Side-chain replacements in a minibinder against CheC

The target was the CheY-P phosphatase CheC from Bacillota.

Target sequence: MMEDTYTHLQIDCLREVVNIGGGNAATSLSRLLNKRIDMTVPIIEVLSYEEVYTSIMAEDKVVNSVIMNMMGDGEGIFVFIASMDATESLAKMMMQSDEEVSDEIKNSALVELVNITVSSFLNAISKMIDANLITSIPFKITDMFGAVLSSVYMETEYFDENIMIIKNEFSYNGNRIETSLYFVPRPGVLEKLFKTLGV

Starting binder sequence: RRLTKAQRKRPARDLLKSLRRRGLSNPEQDAAAQILIDADDPRTEAFRAAVAVLEADFGDSPAYGPFVEFFKREAQ

Co-folded model of the target and the binder:
């Protein structure tokens, strides 16, 4: 429990907000994939630099990731992570094809899927906190998780701070899709959200 | 505040591992990355020289350019 940073009420409130954002994202993703996609209950953790690096997944696991900055009335980062197998499955769903897809098509499909997913997540949150929030162009990287994480830290420079990490996982027909959407808000966004919601 | 050695070491180690996994490093680049990993003080001629070696090949790389720019800032 990260009692030093946020109250239980603040974390519960944030979980509810993220659950609404995630629900909107899951609805948009379901339309894109023409499949019922559900989102799990979000997991919220407040972690130090060392904890983020050691507790999320194996540093040597190769993943497809898509990174998008959030800007405007608040700042933060979205990191979408998918296994190699999950990426292929999602690309086939988007193309409505059982045939093998080239790496170029897989990359384009993943980037489009993530852009829609993140935009839908943000639209729900923007409405709740009455803010203008926009995203950067997506940046796709295939590498070990450790290298992806280092890229996030080099960009944010959050090395000395505990950061909040909000994780959403997705499933299809009760089967987990090996994908996760991580949202790392900057403190200013959290302060505005809590003020707006009275916590 | 300036980053600690541990905080700089992780990105440097991840860079070297990524380059090796992809088959993109040669002995000179490996040695440069190892200098970044081992450095106690990034504001030395040796550190700056190591960054320059990596910049020559990877400064414009979408995947590795951010690493190079990060280490250039640390060397200032």
């Amino acid at each position: 429990m990260m009692e030093d940073t946020y109250t239980h009420l603040q974390i519960d409130c944030l979980r509810e907000v993220v659950n609404i954002g995630g629900g909107n994202a899951a609805t948009s993703l379901s339309r894109l994939l023409n499949k019922r996609i559900d989102m799990t209950v979000p997991i919220i953790e407040v972690l130090s630099y060392e904890e983020v690096y050691t507790s999320i997944m194996a540093e040597d696991k190769v993943v497809n990731s898509v990174i998008m900055n959030m800007m405007g009335d608040g700042e933060g980062i979205f990191v979408f992570i998918a296994s190699m197998d999950a990426t292929e499955s999602l690309a086939k769903m988007m193309m409505q094809s059982d045939e093998e897809v080239s790496d170029e098509i897989k990359n384009s499909a993943l980037v489009e899927l993530v852009n829609i997913t993140v935009s839908s997540f943000l639209n729900a949150i923007s409405k709740m906190i009455d803010a203008n929030l926009i995203t950067s162009i997506p940046f796709k990287i295939t590498d070990m998780f450790g290298a992806v994480l280092s890229s996030v830290y080099m960009e944010t420079e959050y090395f000395d701070e505990n950061i909040m990490i909000i994780k959403n996982e997705f499933s299809y027909n009760g089967n987990r899709i090996e994908t996760s959407l991580y949202f790392v808000p900057r403190p200013g966004v959290l302060e505005k959200l809590f003020k707006t919601l009275g916590v | 505040r300036r980053l600690t050695k541990a905080q700089r070491k992780r990105p440097a180690r991840d860079l070297l591992k990524s380059l090796r996994r992809r088959g993109l490093s040669n002995p000179e680049q490996d040695a440069a990355a190892q200098i970044l990993i081992d450095a106690d003080d990034p504001r030395t001629e040796a550190f700056r020289a190591a960054v320059a070696v990596l910049e020559a090949d990877f400064g414009d790389s979408p995947a590795y350019g951010p690493f190079v720019e990060f280490f250039k800032r640390e060397a200032q």

All structures and binding effects described here were predicted by a model, so experiments might show something different.

The F70R variant was predicted to bind more strongly than the starting design. In binder helix 4, Phe70 had rested against the target's Met154 and Phe159, and arginine kept both contacts, as its long hydrocarbon stem allows. Elsewhere, binder Phe67 reached target Ser151, while binder Arg13 and Asp14 each lost a polar interaction. These shifts did not clearly explain the gain. F70R was carried forward.

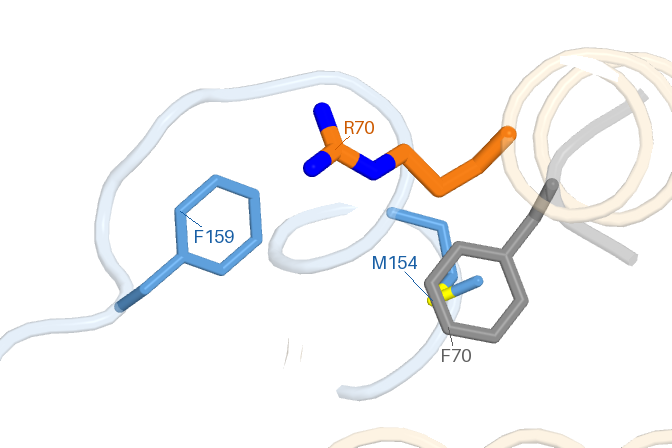
F70R beside target Met154 and Phe159, with the old side chain in gray, the new one in orange and target residues in blue. The close-ups each come from a single predicted structure, whose polar contacts are dashed; the description keeps to bonds found in a majority of the models.

With F67R present, the binder's predicted hold loosened greatly. Phe67, also in helix 4, had lain against target Ser150, Ser151 and Met154, whereas the arginine variant could not be placed reliably on the target. A charge was probably costly to bury against this uncharged patch, and Phe67 stayed.

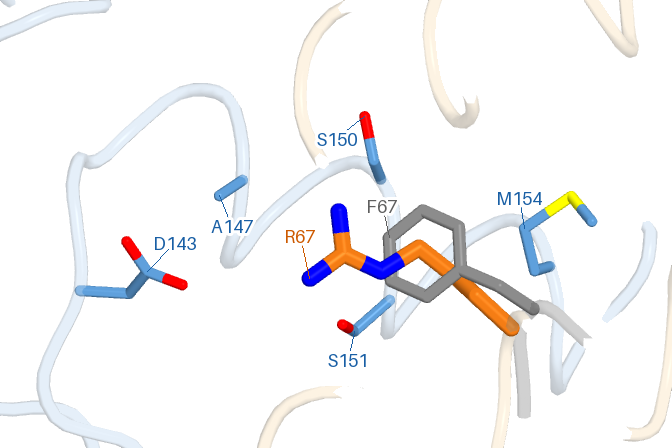
F67R with target Asp143, Ala147, Ser150, Ser151 and Met154.

Introducing P62F lowered predicted binding. Proline and phenylalanine at this binder loop position both touched target Phe139, so the contacts offered no explanation. Proline restricts the backbone and may have held the loop in a useful shape. It was retained.

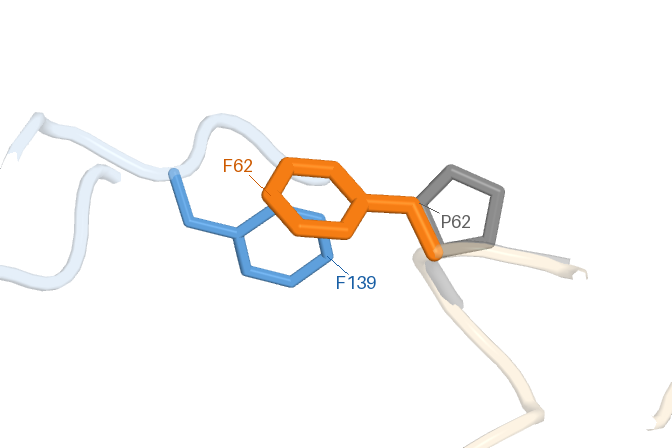
P62F beside target Phe139.

The Q7E+F67Y variant was predicted to bind about as well as the best design so far, and was not kept. In binder helix 1, Gln7 had only grazed target Tyr49 and Phe159. Glutamate settled against Phe159 but brought its negative charge near target Asp160. Binder Tyr67 preserved the phenylalanine's contacts and added hydrogen bonds to the backbone of target Ala147 and Ser151. A gain and a penalty may have cancelled, or neither replacement may have mattered much.

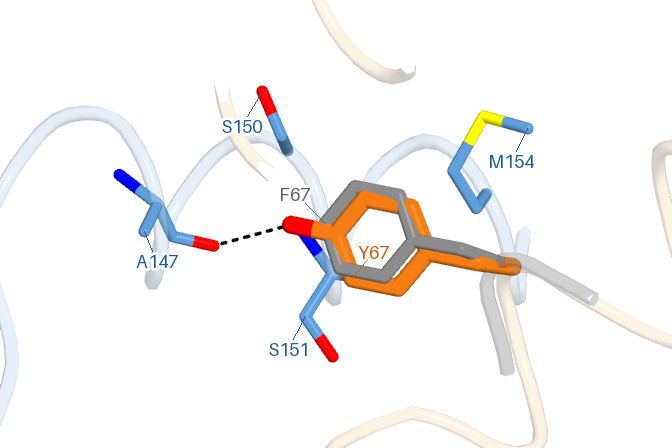
F67Y with target Ala147, Ser150, Ser151 and Met154.

With Q7R+R70P in place, the modelled hold became far looser, and both replacements were dropped. Binder Gln7 had made only glancing contacts, while Arg70 had leaned on target Met154 and Phe159. No dependable bound structure emerged for the variant. Proline lacks the backbone amide hydrogen that a helix uses for hydrogen bonding, so it may have distorted helix 4, but its effect could not be separated from that of Q7R.

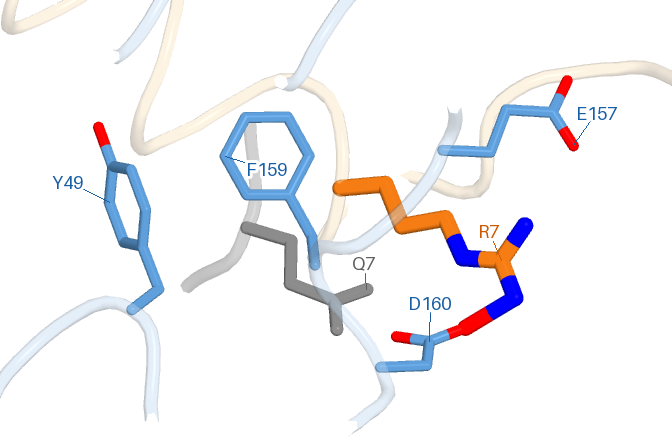
Q7R with target Tyr49, Glu157, Phe159 and Asp160.

Introducing F67Q left predicted binding essentially intact. Glutamine gave up the ring's contact with target Ser150 but still reached Ser151 and Met154. Meanwhile, binder Asp14 regained a hydrogen bond to target Tyr53, and binder Arg21 came to rest against target Asp143. Position 67 therefore seemed to accept a neutral polar side chain in place of an aromatic ring. With no advantage gained, Phe67 remained.

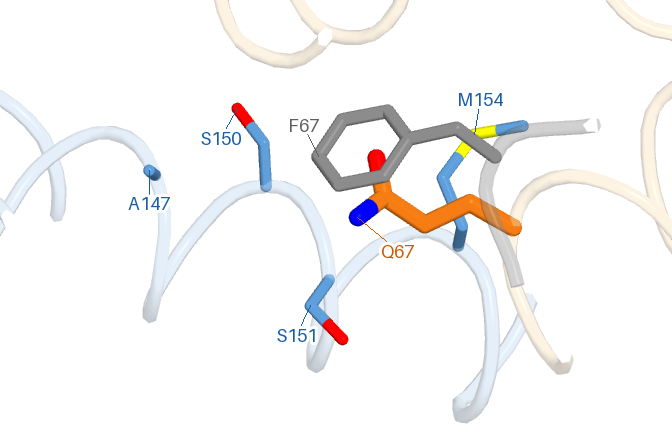
F67Q with target Ala147, Ser150, Ser151 and Met154.

The P11H+A63Y variant was a far stronger predicted binder than the best design so far. In binder helix 1, Pro11 had touched only target Met154. Histidine kept that contact, added Tyr49, Ser150 and Tyr153, and formed hydrogen bonds to Tyr49 and Ser150. Removing a proline may also have steadied the helix.

In the binder loop, Ala63 had scarcely reached target Phe139 and Ser151. Tyrosine fitted among target Phe139, Ile141, Asp143, Val148 and Ser151, with hydrogen bonds to Asp143 and the backbone of Ala147 and Val148. Both new side chains combined a ring with polar atoms, which plausibly suited these partly hydrophobic, partly polar sites. Their shares of the gain were not separated, and both were carried forward alongside F70R.

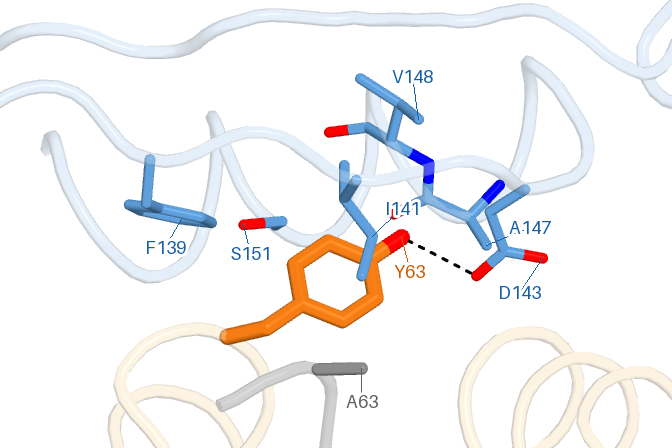
A63Y among target Phe139, Ile141, Asp143, Ala147, Val148 and Ser151.

Once Y63R was present, the predicted hold weakened sharply. The replacement removed the ring and hydroxyl that had engaged the target around Phe139, Ile141 and Asp143, and the resulting complex was too uncertain to interpret. Although arginine could in principle pair with Asp143, its charge was probably a poor match for the hydrophobic neighbors. Binder Tyr63 stayed.

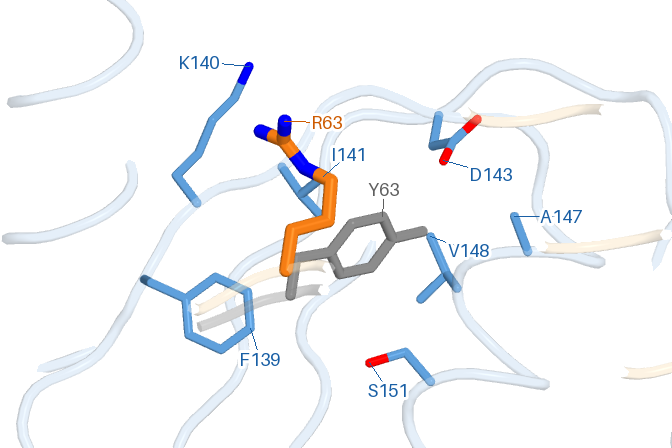
Y63R, laid onto the earlier design's pose, with target Phe139, Ile141, Asp143 and Val148.

Introducing S18K greatly lowered predicted binding, and it was discarded. Ser18 in binder helix 1 had made a hydrogen bond to target Asp143. Lysine formed a salt bridge there, touched target Ala147 and hydrogen-bonded to Ser151, while binder His11 and Arg21 also gained contacts. However, binder Tyr63 lost its packing against Asp143 and its hydrogen bond to the Ala147 backbone, and binder Arg22 left target Ile141. The longer side chain seemed to crowd the tyrosine's site, a reminder to weigh new contacts against those they displace.

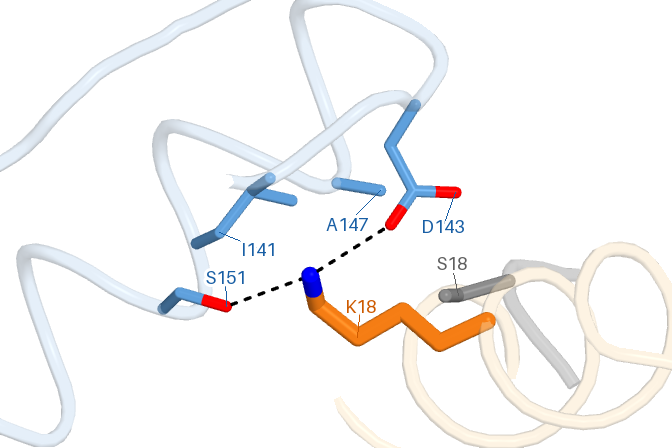
S18K with target Ile141, Asp143, Ala147 and Ser151.

The H11S+Y63D variant was predicted to bind more weakly than the best design so far. Both smaller side chains merely skimmed the surfaces that the rings had covered, and the hydrogen bonds from both positions disappeared. Binder Arg22 again lost target Ile141. Poorer filling of the two sites was a likely cause, perhaps compounded by placing an acid near target Asp143, although neither replacement could be blamed alone. His11 and Tyr63 were retained.

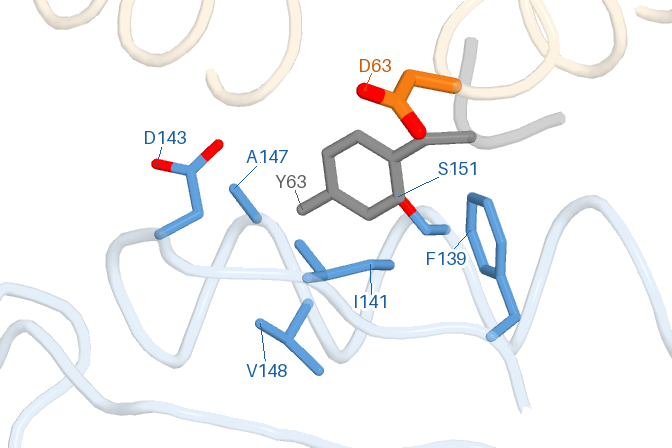
Y63D with target Phe139, Ile141, Asp143, Ala147, Val148 and Ser151.

With R22I present, the computed hold loosened. Arg22 in binder helix 1 had lain against target Ile141, but isoleucine found no lasting contact. Binder Arg21 also traded its contact with target Val62 for a salt bridge to Asp143. Isoleucine was chemically a fair partner for Ile141 but was probably too short to reach it, and Arg22 was kept.

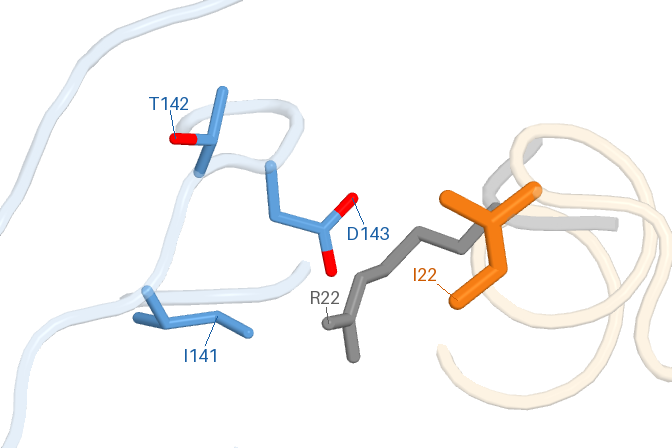
R22I with target Ile141, Thr142 and Asp143.

Introducing S18E reduced predicted binding severely and left no trustworthy arrangement of the complex. Where binder Ser18 had hydrogen-bonded to target Asp143, glutamate would have brought a like charge. Because positively charged lysine had also fared badly, limited room was a better common explanation than repulsion alone. Ser18 stayed.

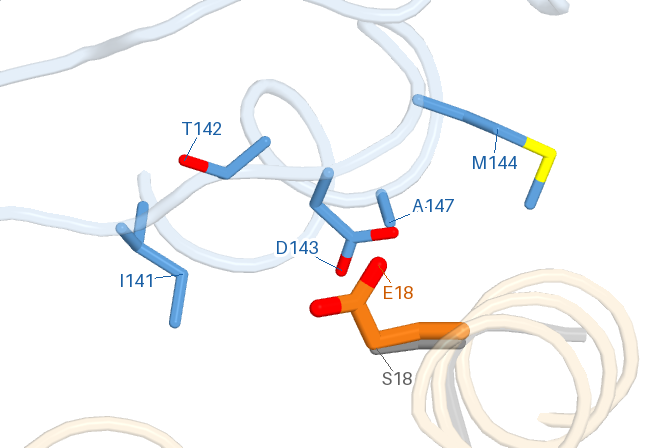
S18E, laid onto the earlier design's pose, with target Ile141, Thr142, Asp143, Met144 and Ala147.

The R1F variant was little different from the best design so far in predicted binding. At the binder's N-terminus, Arg1 had brushed target Phe159, and phenylalanine made fuller contact with it. Chain ends are often mobile, which may be why this pairing of rings brought no clear benefit. It was not adopted.

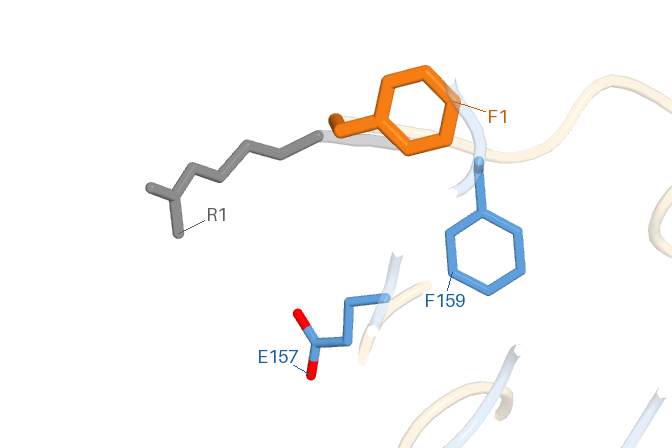
R1F with target Glu157 and Phe159.

With R10I+H11I in binder helix 1, the predicted hold slackened. Ile10 still touched target Tyr49 and Tyr53 but could not reproduce the arginine's salt bridge to Glu59. Ile11 kept only target Met154, losing the histidine's wider packing and its hydrogen bonds to Tyr49 and Ser150. New contacts from binder Asp14 and Lys17 apparently did not compensate. This stretch seemed to reward polar groups as well as bulk, though the two effects were not isolated. Neither replacement was kept.

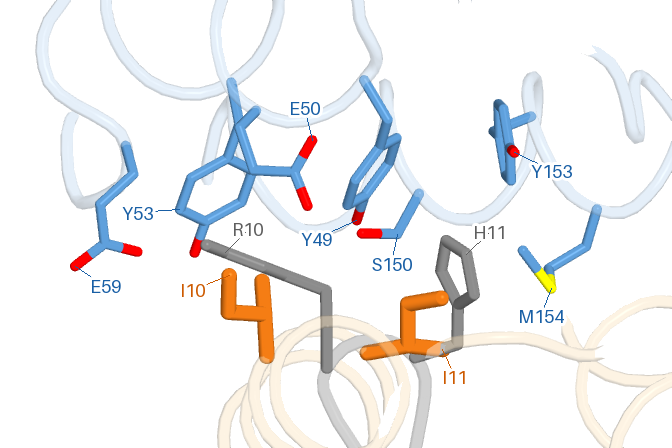
R10I+H11I with target Tyr49, Tyr53, Glu59, Ser150, Tyr153 and Met154.

Introducing E69R raised predicted binding. Glu69 in binder helix 4 had made no consistent contact with the target, whereas arginine formed a salt bridge with target Glu155. The backbone of binder Tyr63 also gained a hydrogen bond to target Ser151. Reversing the charge probably helped by giving an acidic target residue a complementary partner long enough to reach it. E69R was carried forward.

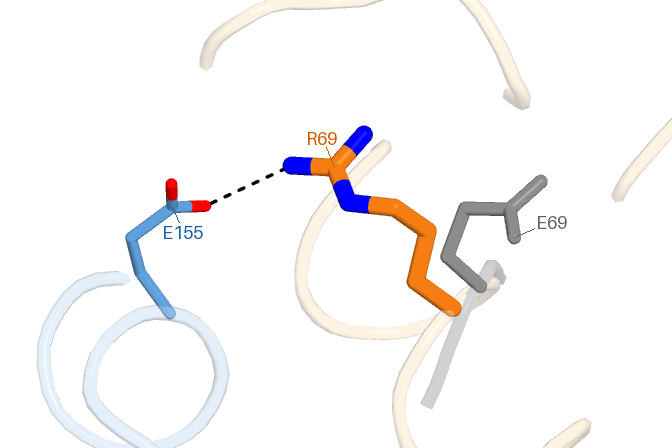
E69R beside target Glu155.

The D14H+Y63L variant roughly matched the best design so far in predicted binding, and was not adopted. Asp14 in binder helix 1 had contacted target Ala147 and Ser150 while sitting near the like-charged Glu59. Histidine kept the first two contacts, reached target Tyr53 and Gly146, and added hydrogen bonds to Glu59 and the Gly146 backbone. Binder Leu63 retained only the contact with target Ile141 and the backbone hydrogen bond to Ser151, while binder Arg22 shifted to target Thr142 and Asp143. Gains around position 14 may have offset the loss of tyrosine, but D14H was never tested alone.

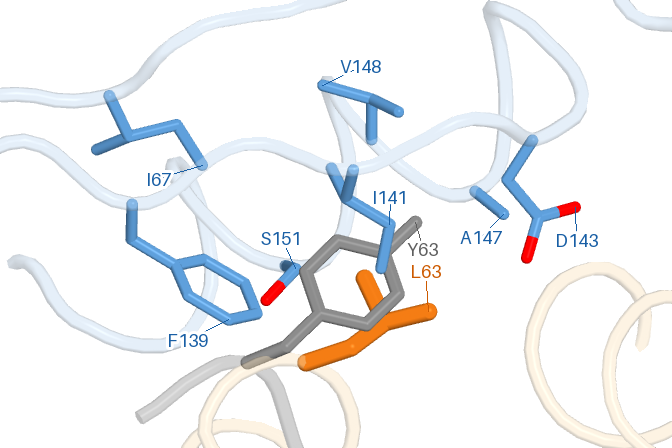
Y63L with target Phe139, Ile141, Asp143, Val148 and Ser151.

With F67L present, the binder's predicted hold loosened, so Phe67 stayed. Leucine touched target Met154 but no longer Ser150 or Ser151. Binder Asp14 also lost its packing against target Ala147 and Ser150, and binder Arg69 lost its salt bridge. Tyrosine and glutamine, both tolerated in an earlier design, had kept the Ser151 contact, suggesting that reach and shape mattered more here than hydrophobicity alone.

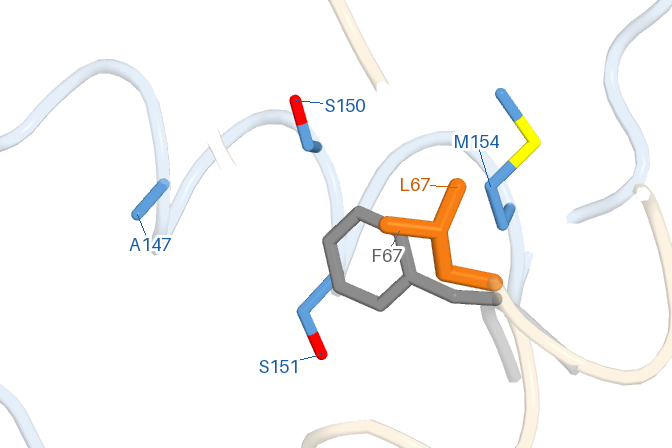
F67L with target Ala147, Ser150, Ser151 and Met154.

The best design overall carried P11H+A63Y+E69R+F70R. It was predicted to bind far more strongly than the start, and its interface was modelled with confidence.

Final binder sequence: RRLTKAQRKRHARDLLKSLRRRGLSNPEQDAAAQILIDADDPRTEAFRAAVAVLEADFGDSPYYGPFVRRFKREAQ

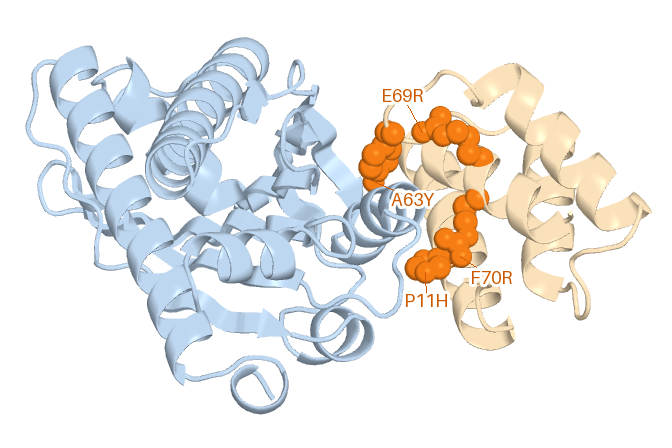
The whole final complex, with the target in pale blue, the binder in pale orange and the side chains that differ from the start as orange spheres.

Against CheC, the predictions favored rings capable of hydrogen bonding at two binder positions, introduced together: histidine at 11, facing target Tyr49, Ser150 and Met154, and tyrosine at 63, among target Phe139, Ile141, Asp143 and Val148. They favored a small serine at 18 beside target Asp143, and an uncharged side chain at 67 able to reach both target Ser151 and Met154. Arginine was preferred at 22 against target Ile141, at 69 opposite target Glu155, and at 70 over target Met154 and Phe159, while proline was preferred to phenylalanine at 62.

The predictions argued against arginine at binder positions 63 and 67, long charged side chains at 18, and shorter branched ones at 22 and 67. On the less direct evidence of paired replacements, they also discouraged proline at 70, removing the polar groups at 10 and 11, and shrinking 11 and 63 together.